Mutating a minibinder against a DUF3572 family protein

The target is a DUF3572 family protein from Alphaproteobacteria.

Target sequence: MVSSFCAYSLIFFQGLISRMTQGSIKNSDEAETLALEVLQFVLADEVLQGRFMSITGITPIDFRQAVHEKEFLGGVLDFLLGNETDLLKFCEEYQIDPEQPSIARRLLPGYTNSD

Starting binder sequence: NSFLRRMLIINKDEFKEFMEEAKKGGSAEMVLYDDDDVAVKMKADNGRVEIYLIEDGKERKVFEIELYTEEEKKEFLFALYEAIAEAWEIAESR

Co-folded model of the target and the binder:
């Protein structure tokens, strides 16, 4: 009867609500998780990976320790935020509001509000 | 000849599919880093996720977790990057 259609609508609606309530990054732990996802985005692209390695000068030993440091993760967000094309591509692929990476950046140490 | 190797080529769709399957308690497997002699492999089954370092055809489990919460997701990502870093160190030493 109509109950099967209602069940499908409820399942879809609950999925939509869950995605909507995950919209805003609120604390440093969530900012760290986003930065780790950004890092995966960077390392999965040969061009981005090359630029990241060139800018940071990071070595394998340094990388192992760095991924646990909030200041490094803030730098990963800075790398993404410094190139609008990459930022928009990341946000499209992860279906994240383009404002979220900058919000996350302010929740991690090392942020400098110039001007 | 490490300058010709790609350190980390992750199929983004494959990684997303792996993570979704792992959250559902299903089974999945993928390789994230594959150099002739070194690779990082992940396996998911029944809510458990494992990370393996493969060196010269020999697998070594380096991490495992039951993946249910966002905190466990963060811990898993940390362990993944540690495994990738170890694989990278091995590749650079050759």
């Amino acid at each position: 009867m109509v109950s099967s259609f209602c069940a499908y609508s409820l399942i879809f609606f609950q999925g939509l609500i869950s995605r909507m309530t995950q919209g805003s990054i609120k604390n440093s732990d969530e900012a760290e998780t986003l930065a780790l996802e950004v890092l995966q985005f960077v390392l999965a692209d040969e061009v981005l990976q090359g630029r990241f390695m060139s800018i940071t000068g990071i070595t394998p030993i340094d990388f192992r320790q760095a991924v646990h440091e909030k200041e490094f993760l803030g730098g990963v967000l800075d790398f993404l935020l410094g190139n609008e094309t990459d930022l928009l591509k990341f946000c499209e692929e992860y279906q994240i509001d383009p404002e979220q990476p900058s919000i996350a950046r302010r929740l991690l140490p090392g942020y400098t509000n110039s001007d | 000849n490490s300058f010709l190797r790609r350190m980390l080529i992750i199929n983004k769709d494959e990684f997303k599919e792996f993570m979704e399957e792992a959250k559902k308690g299903g089974s999945a497997e993928m390789v994230l880093y594959d150099d002739d002699d070194v690779a990082v492999k992940m396996k998911a089954d029944n809510g458990r996720v494992e990370i393996y370092l493969i060196e010269d055809g020999k697998e070594r489990k380096v991490f495992e977790i039951e993946l249910y919460t966002e905190e466990e997701k963060k811990e898993f990502l940390f362990a993944l990057y540690e495994a990738i870093a170890e694989a990278w160190e091995i590749a650079e030493s050759r």

All structures and binding outcomes here are computational predictions, and none has been measured.

What does E82N do in the binder's third helix? Prediction: binding is about the same. Glutamate and asparagine both hydrogen bond to target H68, and asparagine also rests against it, so the charge seems dispensable. The starting design remains the incumbent.

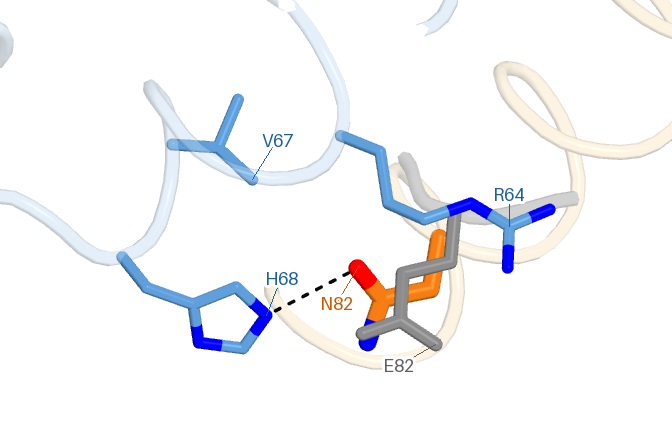
E82N near target R64, V67 and H68, with the old side chain in gray, the new one in orange and target residues in blue. Only one of the repeated predictions is pictured each time, with dashes for its possible hydrogen bonds; the text counts only contacts that most of the models share.

How about L8W, in a binder loop? Prediction: the mutation is harmless, but the incumbent stays. Leucine touches target L43 and makes a backbone hydrogen bond to Q49. Tryptophan keeps both and, in a shifted pose, reaches the target's M53 and F63, with no net benefit.

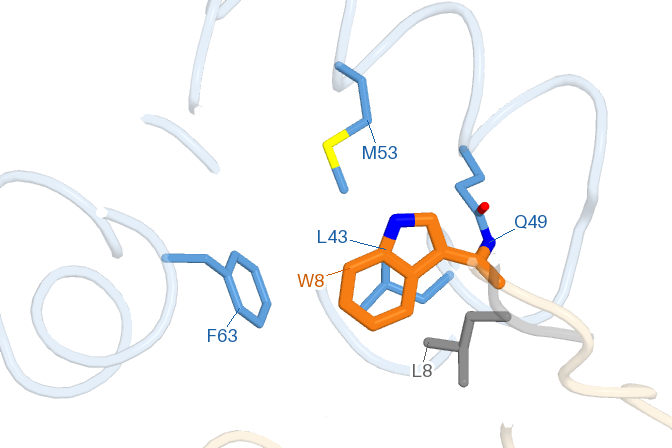
L8W with target L43, Q49, M53 and F63.

And L8F, at the same position? Prediction: this mutant comes out level and is not kept. Phenylalanine reproduces leucine's contacts with target L43 and Q49. The site appears tolerant of hydrophobic size, and a backbone hydrogen bond needs no particular side chain.

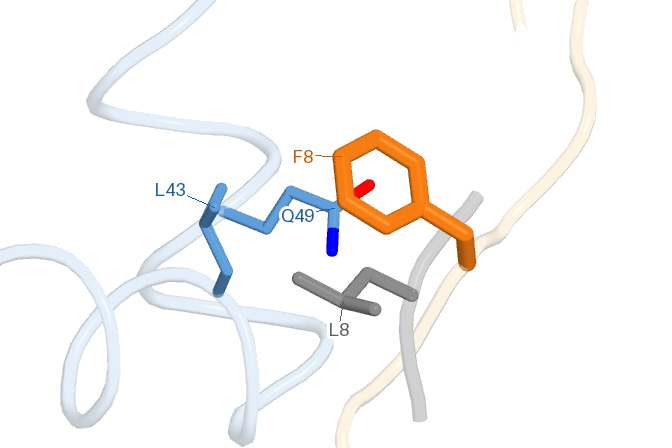
L8F with target L43 and Q49.

What happens with Y81F, in the third helix? Prediction: binding is stronger, and this mutant becomes the incumbent. Tyrosine sits among target L36, L39, L43, F63 and V67, hydrogen bonding to the backbone at L36 and Q40. Phenylalanine gives up that bonding, keeps the hydrophobic neighbors and also lies against Q40. Burying a hydroxyl means stripping away its water, and in this greasy pocket the hydrogen bonds may not repay the cost.

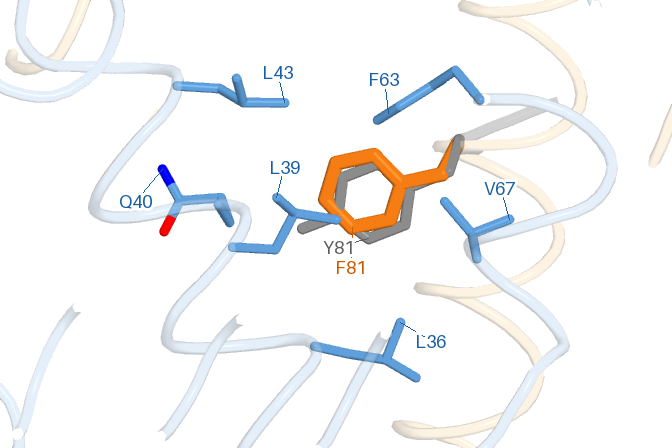
Y81F among target L36, L39, Q40, L43, F63 and V67.

What about E86K, further along that helix? Prediction: it comes out behind and is dropped. The incumbent's glutamate forms a salt bridge with target R64. Lysine puts a positive charge beside that arginine, probably turning attraction into repulsion.

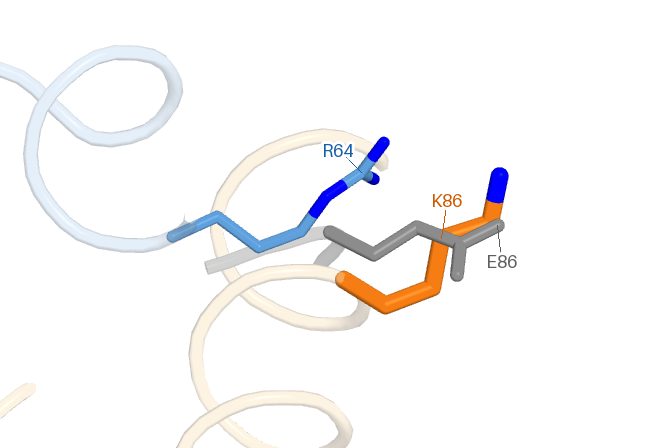
E86K beside target R64.

How does the binder respond to F81W? Prediction: it is far less likely to bind, so F81 stays. Phenylalanine nestles among target L36, L39, Q40, L43, F63 and V67, whereas the tryptophan mutant cannot be placed on the target reliably. The double ring may be too large for the pocket.

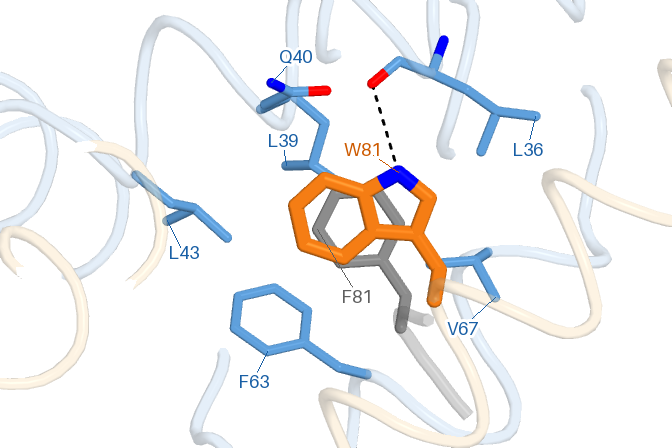
F81W with target L36, L39, Q40, L43, F63 and V67.

What does E92P do, near the end of the third helix? Prediction: it diminishes binding and is discarded. Glutamate leans on target P60, while proline makes no lasting contact, and binder E89 loses its hold on P60 too. Proline lacks the backbone hydrogen a helix uses for bonding, so it may unsettle this last turn.

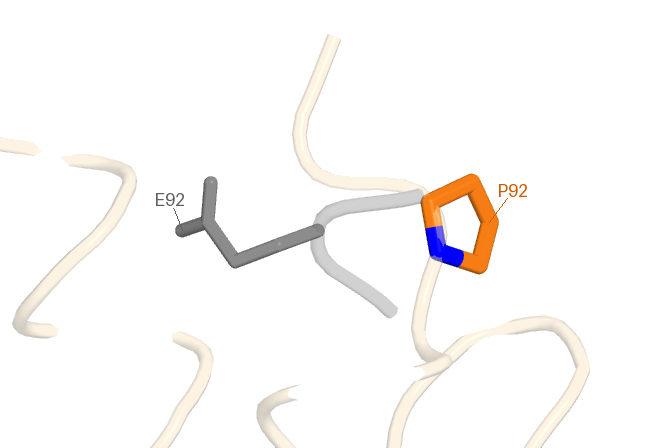
E92P, with the old binder laid onto the new pose and no target residue close enough to draw.

What about K73E, at the other end of the helix? Prediction: binding is weaker, and the incumbent stands. Lysine lies against target T33 and E37 and forms a salt bridge with E37. Glutamate loses these contacts and faces E37 with a matching negative charge, a likely source of repulsion.

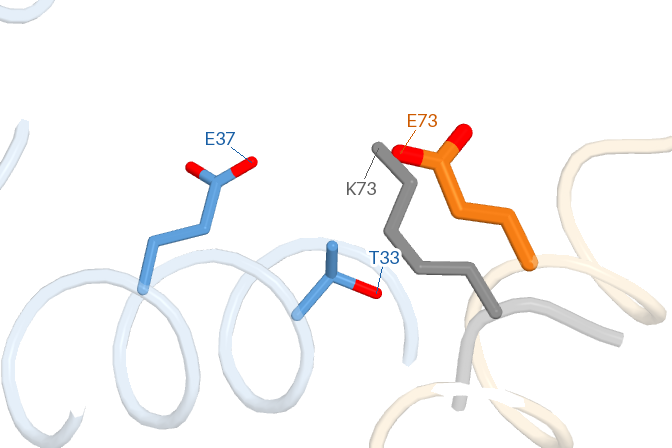
K73E with target T33 and E37.

What if F78E and A85S are made together in the third helix? Prediction: the pair boosts binding, and both mutations pass into the new incumbent. Binder F78 touches target L36, V67 and H68; glutamate keeps only H68 and sits near the like-charged E32, which looks unfavorable. At binder position 85, serine retains alanine's contacts with target F63 and R64 and adds hydrogen bonds to the backbone at P60, I61 and R64.

The pose also shifts. Binder I10 gains a backbone hydrogen bond with target L43, while binder E86 loses its salt bridge to R64. Serine's new bonds are a plausible benefit, but neither mutation is tested alone, so neither can take the credit.

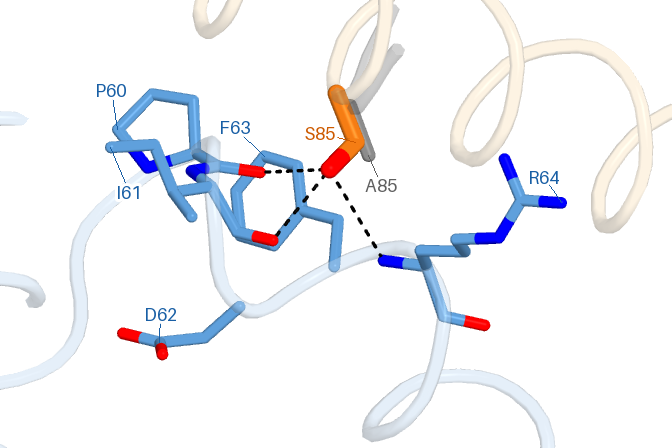
A85S with target P60, I61, D62, F63 and R64.

How does L77I fare in the same helix? Prediction: it is very harmful and is not kept. Leucine rests on target L36 and E37, but isoleucine has no consistent contact and the pose moves. The two are equal in size, so shape is the likely cause: isoleucine branches next to the backbone, which changes its reach and suits a helix less well.

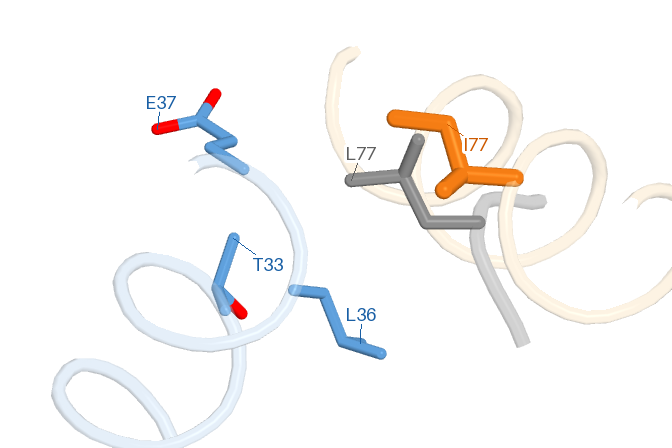
L77I with target T33, L36 and E37.

What about the nearby pair K74L and E78D? Prediction: this mutant falls far behind, and both mutations are dropped. In the incumbent, K74 forms salt bridges with target D29 and E32, and E78 touches target H68. The mutant has no trustworthy pose, and this comparison alone cannot say which mutation is responsible.

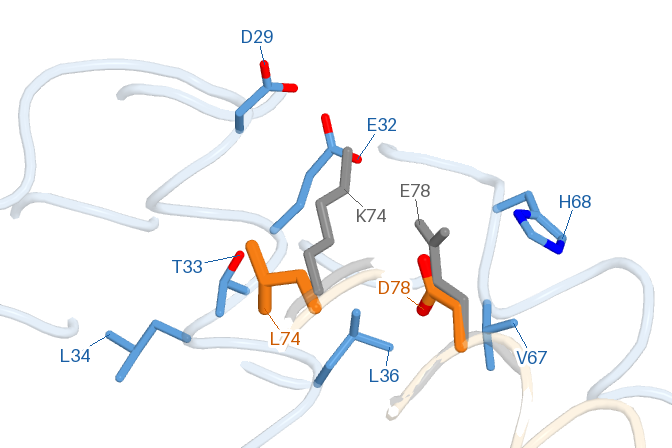
K74L and E78D laid onto the earlier design's pose, with target D29, E32, T33, L34, L36, V67 and H68.

And K74L by itself? Prediction: binding is again much weaker, so K74 stays. Leucine cannot pair with target D29 and E32 as lysine does, and once more no dependable pose emerges. This mutation suffices to account for the double mutant's result, leaving the effect of E78D unknown. The acidic patch appears to need a positive partner.

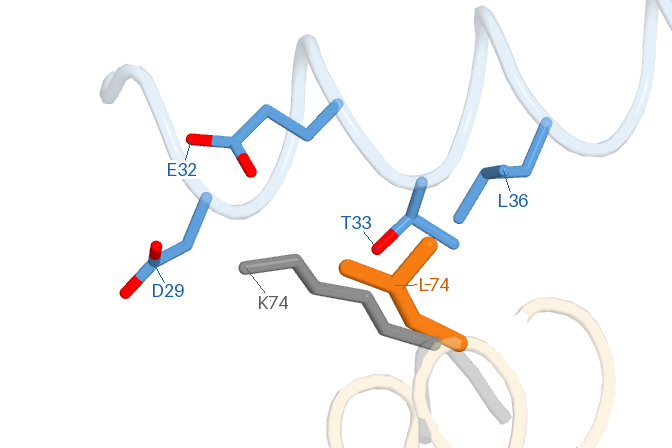
K74L laid onto the earlier design's pose, with target D29, E32, T33 and L36.

What does E86P do in the third helix? Prediction: it makes little difference, and the incumbent is unchanged. In the current pose E86 only grazes target R64, and so does proline. Unlike the earlier lysine, proline brings no positive charge and has no salt bridge to lose. The contacts do not explain why the helix tolerates it.

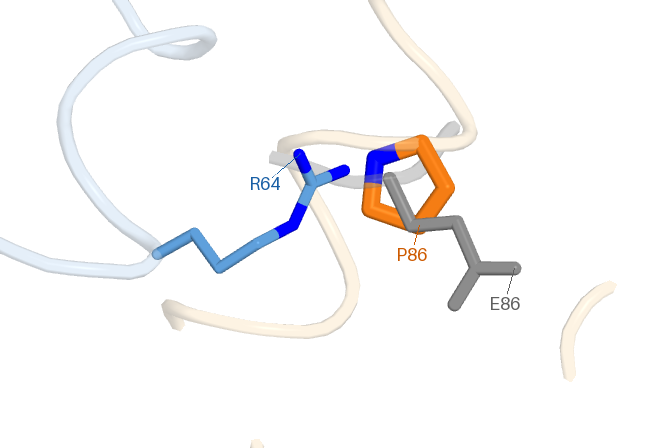
E86P beside target R64.

How about E72N, in the loop before that helix? Prediction: it comes out ahead and becomes the incumbent. Neither glutamate nor asparagine holds a contact with the target, and binder I9 loses one with target E46, so the contacts do not explain the gain. Removing a negative charge near an acidic stretch of the target might help, but that is a guess.

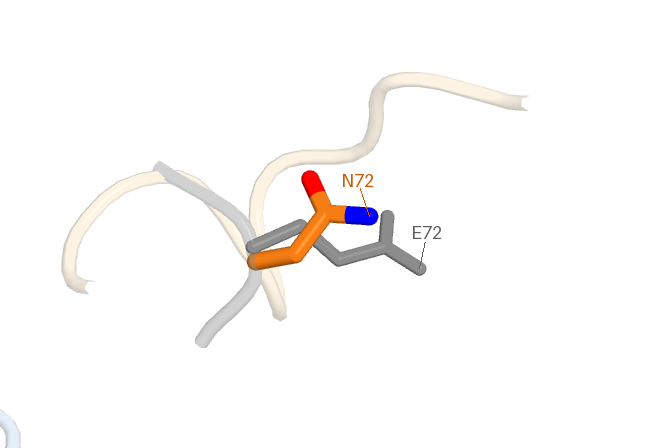
E72N, with no target residue close enough to draw.

What happens when F81V is combined with S85A? Prediction: the mutant is much less likely to bind, and neither mutation is kept. Valine still meets target L39, F63 and V67 but no longer reaches L36, Q40 or L43. Alanine stays against target F63 and R64 without serine's hydrogen bonds. An underfilled pocket and the lost bonds could both contribute, and their shares cannot be separated.

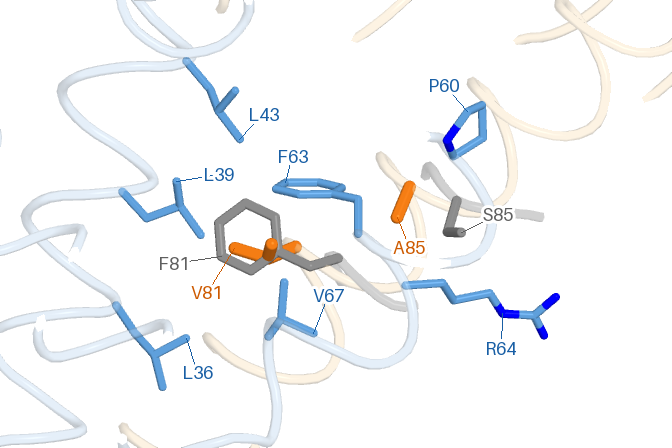
F81V and S85A with target L36, L39, L43, P60, F63, R64 and V67.

What about L32A, in the binder's first strand? Prediction: binding is essentially unchanged, and the incumbent stays. Neither side chain engages the target. Binder I10 slips away from target L43 and A44, and binder S85 loses its bond to the backbone of R64, at no evident cost.

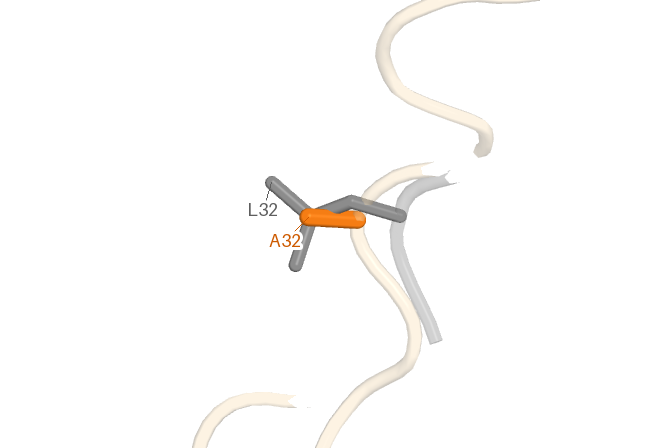
L32A, with no target residue close enough to draw.

The best design overall carries E72N, F78E, Y81F and A85S. It has a confidently modelled interface and is predicted to bind far more strongly than the start.

Final binder sequence: NSFLRRMLIINKDEFKEFMEEAKKGGSAEMVLYDDDDVAVKMKADNGRVEIYLIEDGKERKVFEIELYTEENKKEFLEALFEAISEAWEIAESR

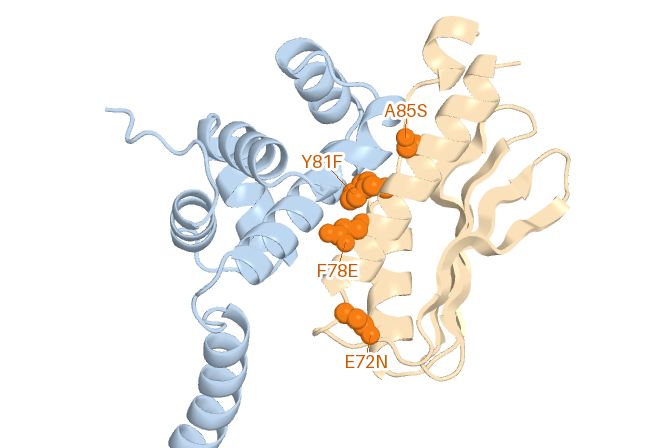
The final complex, with the target in pale blue, the binder in pale orange and side chains that differ from the start as orange spheres.

For this target, the predictions favor an interface carried by the binder's third helix. Position 81 does best with phenylalanine in the pocket lined by target L36, L39, L43, F63 and V67, and position 77 with leucine against target L36. Lysines at 73 and 74 complement the target's acidic E37, D29 and E32. A small serine at 85 bonds to the target backbone around P60 and I61, though its benefit is seen only together with E78. Asparagine is preferred to glutamate at 72 for unclear reasons, while position 8 accepts several large hydrophobic residues and 82 accepts glutamate or asparagine.

The predictions argue against tryptophan at 81, valine there combined with alanine at 85, isoleucine at 77 and proline at 92. They also disfavor giving up either lysine, at 73 or 74, and placing a positive charge at 86 beside target R64.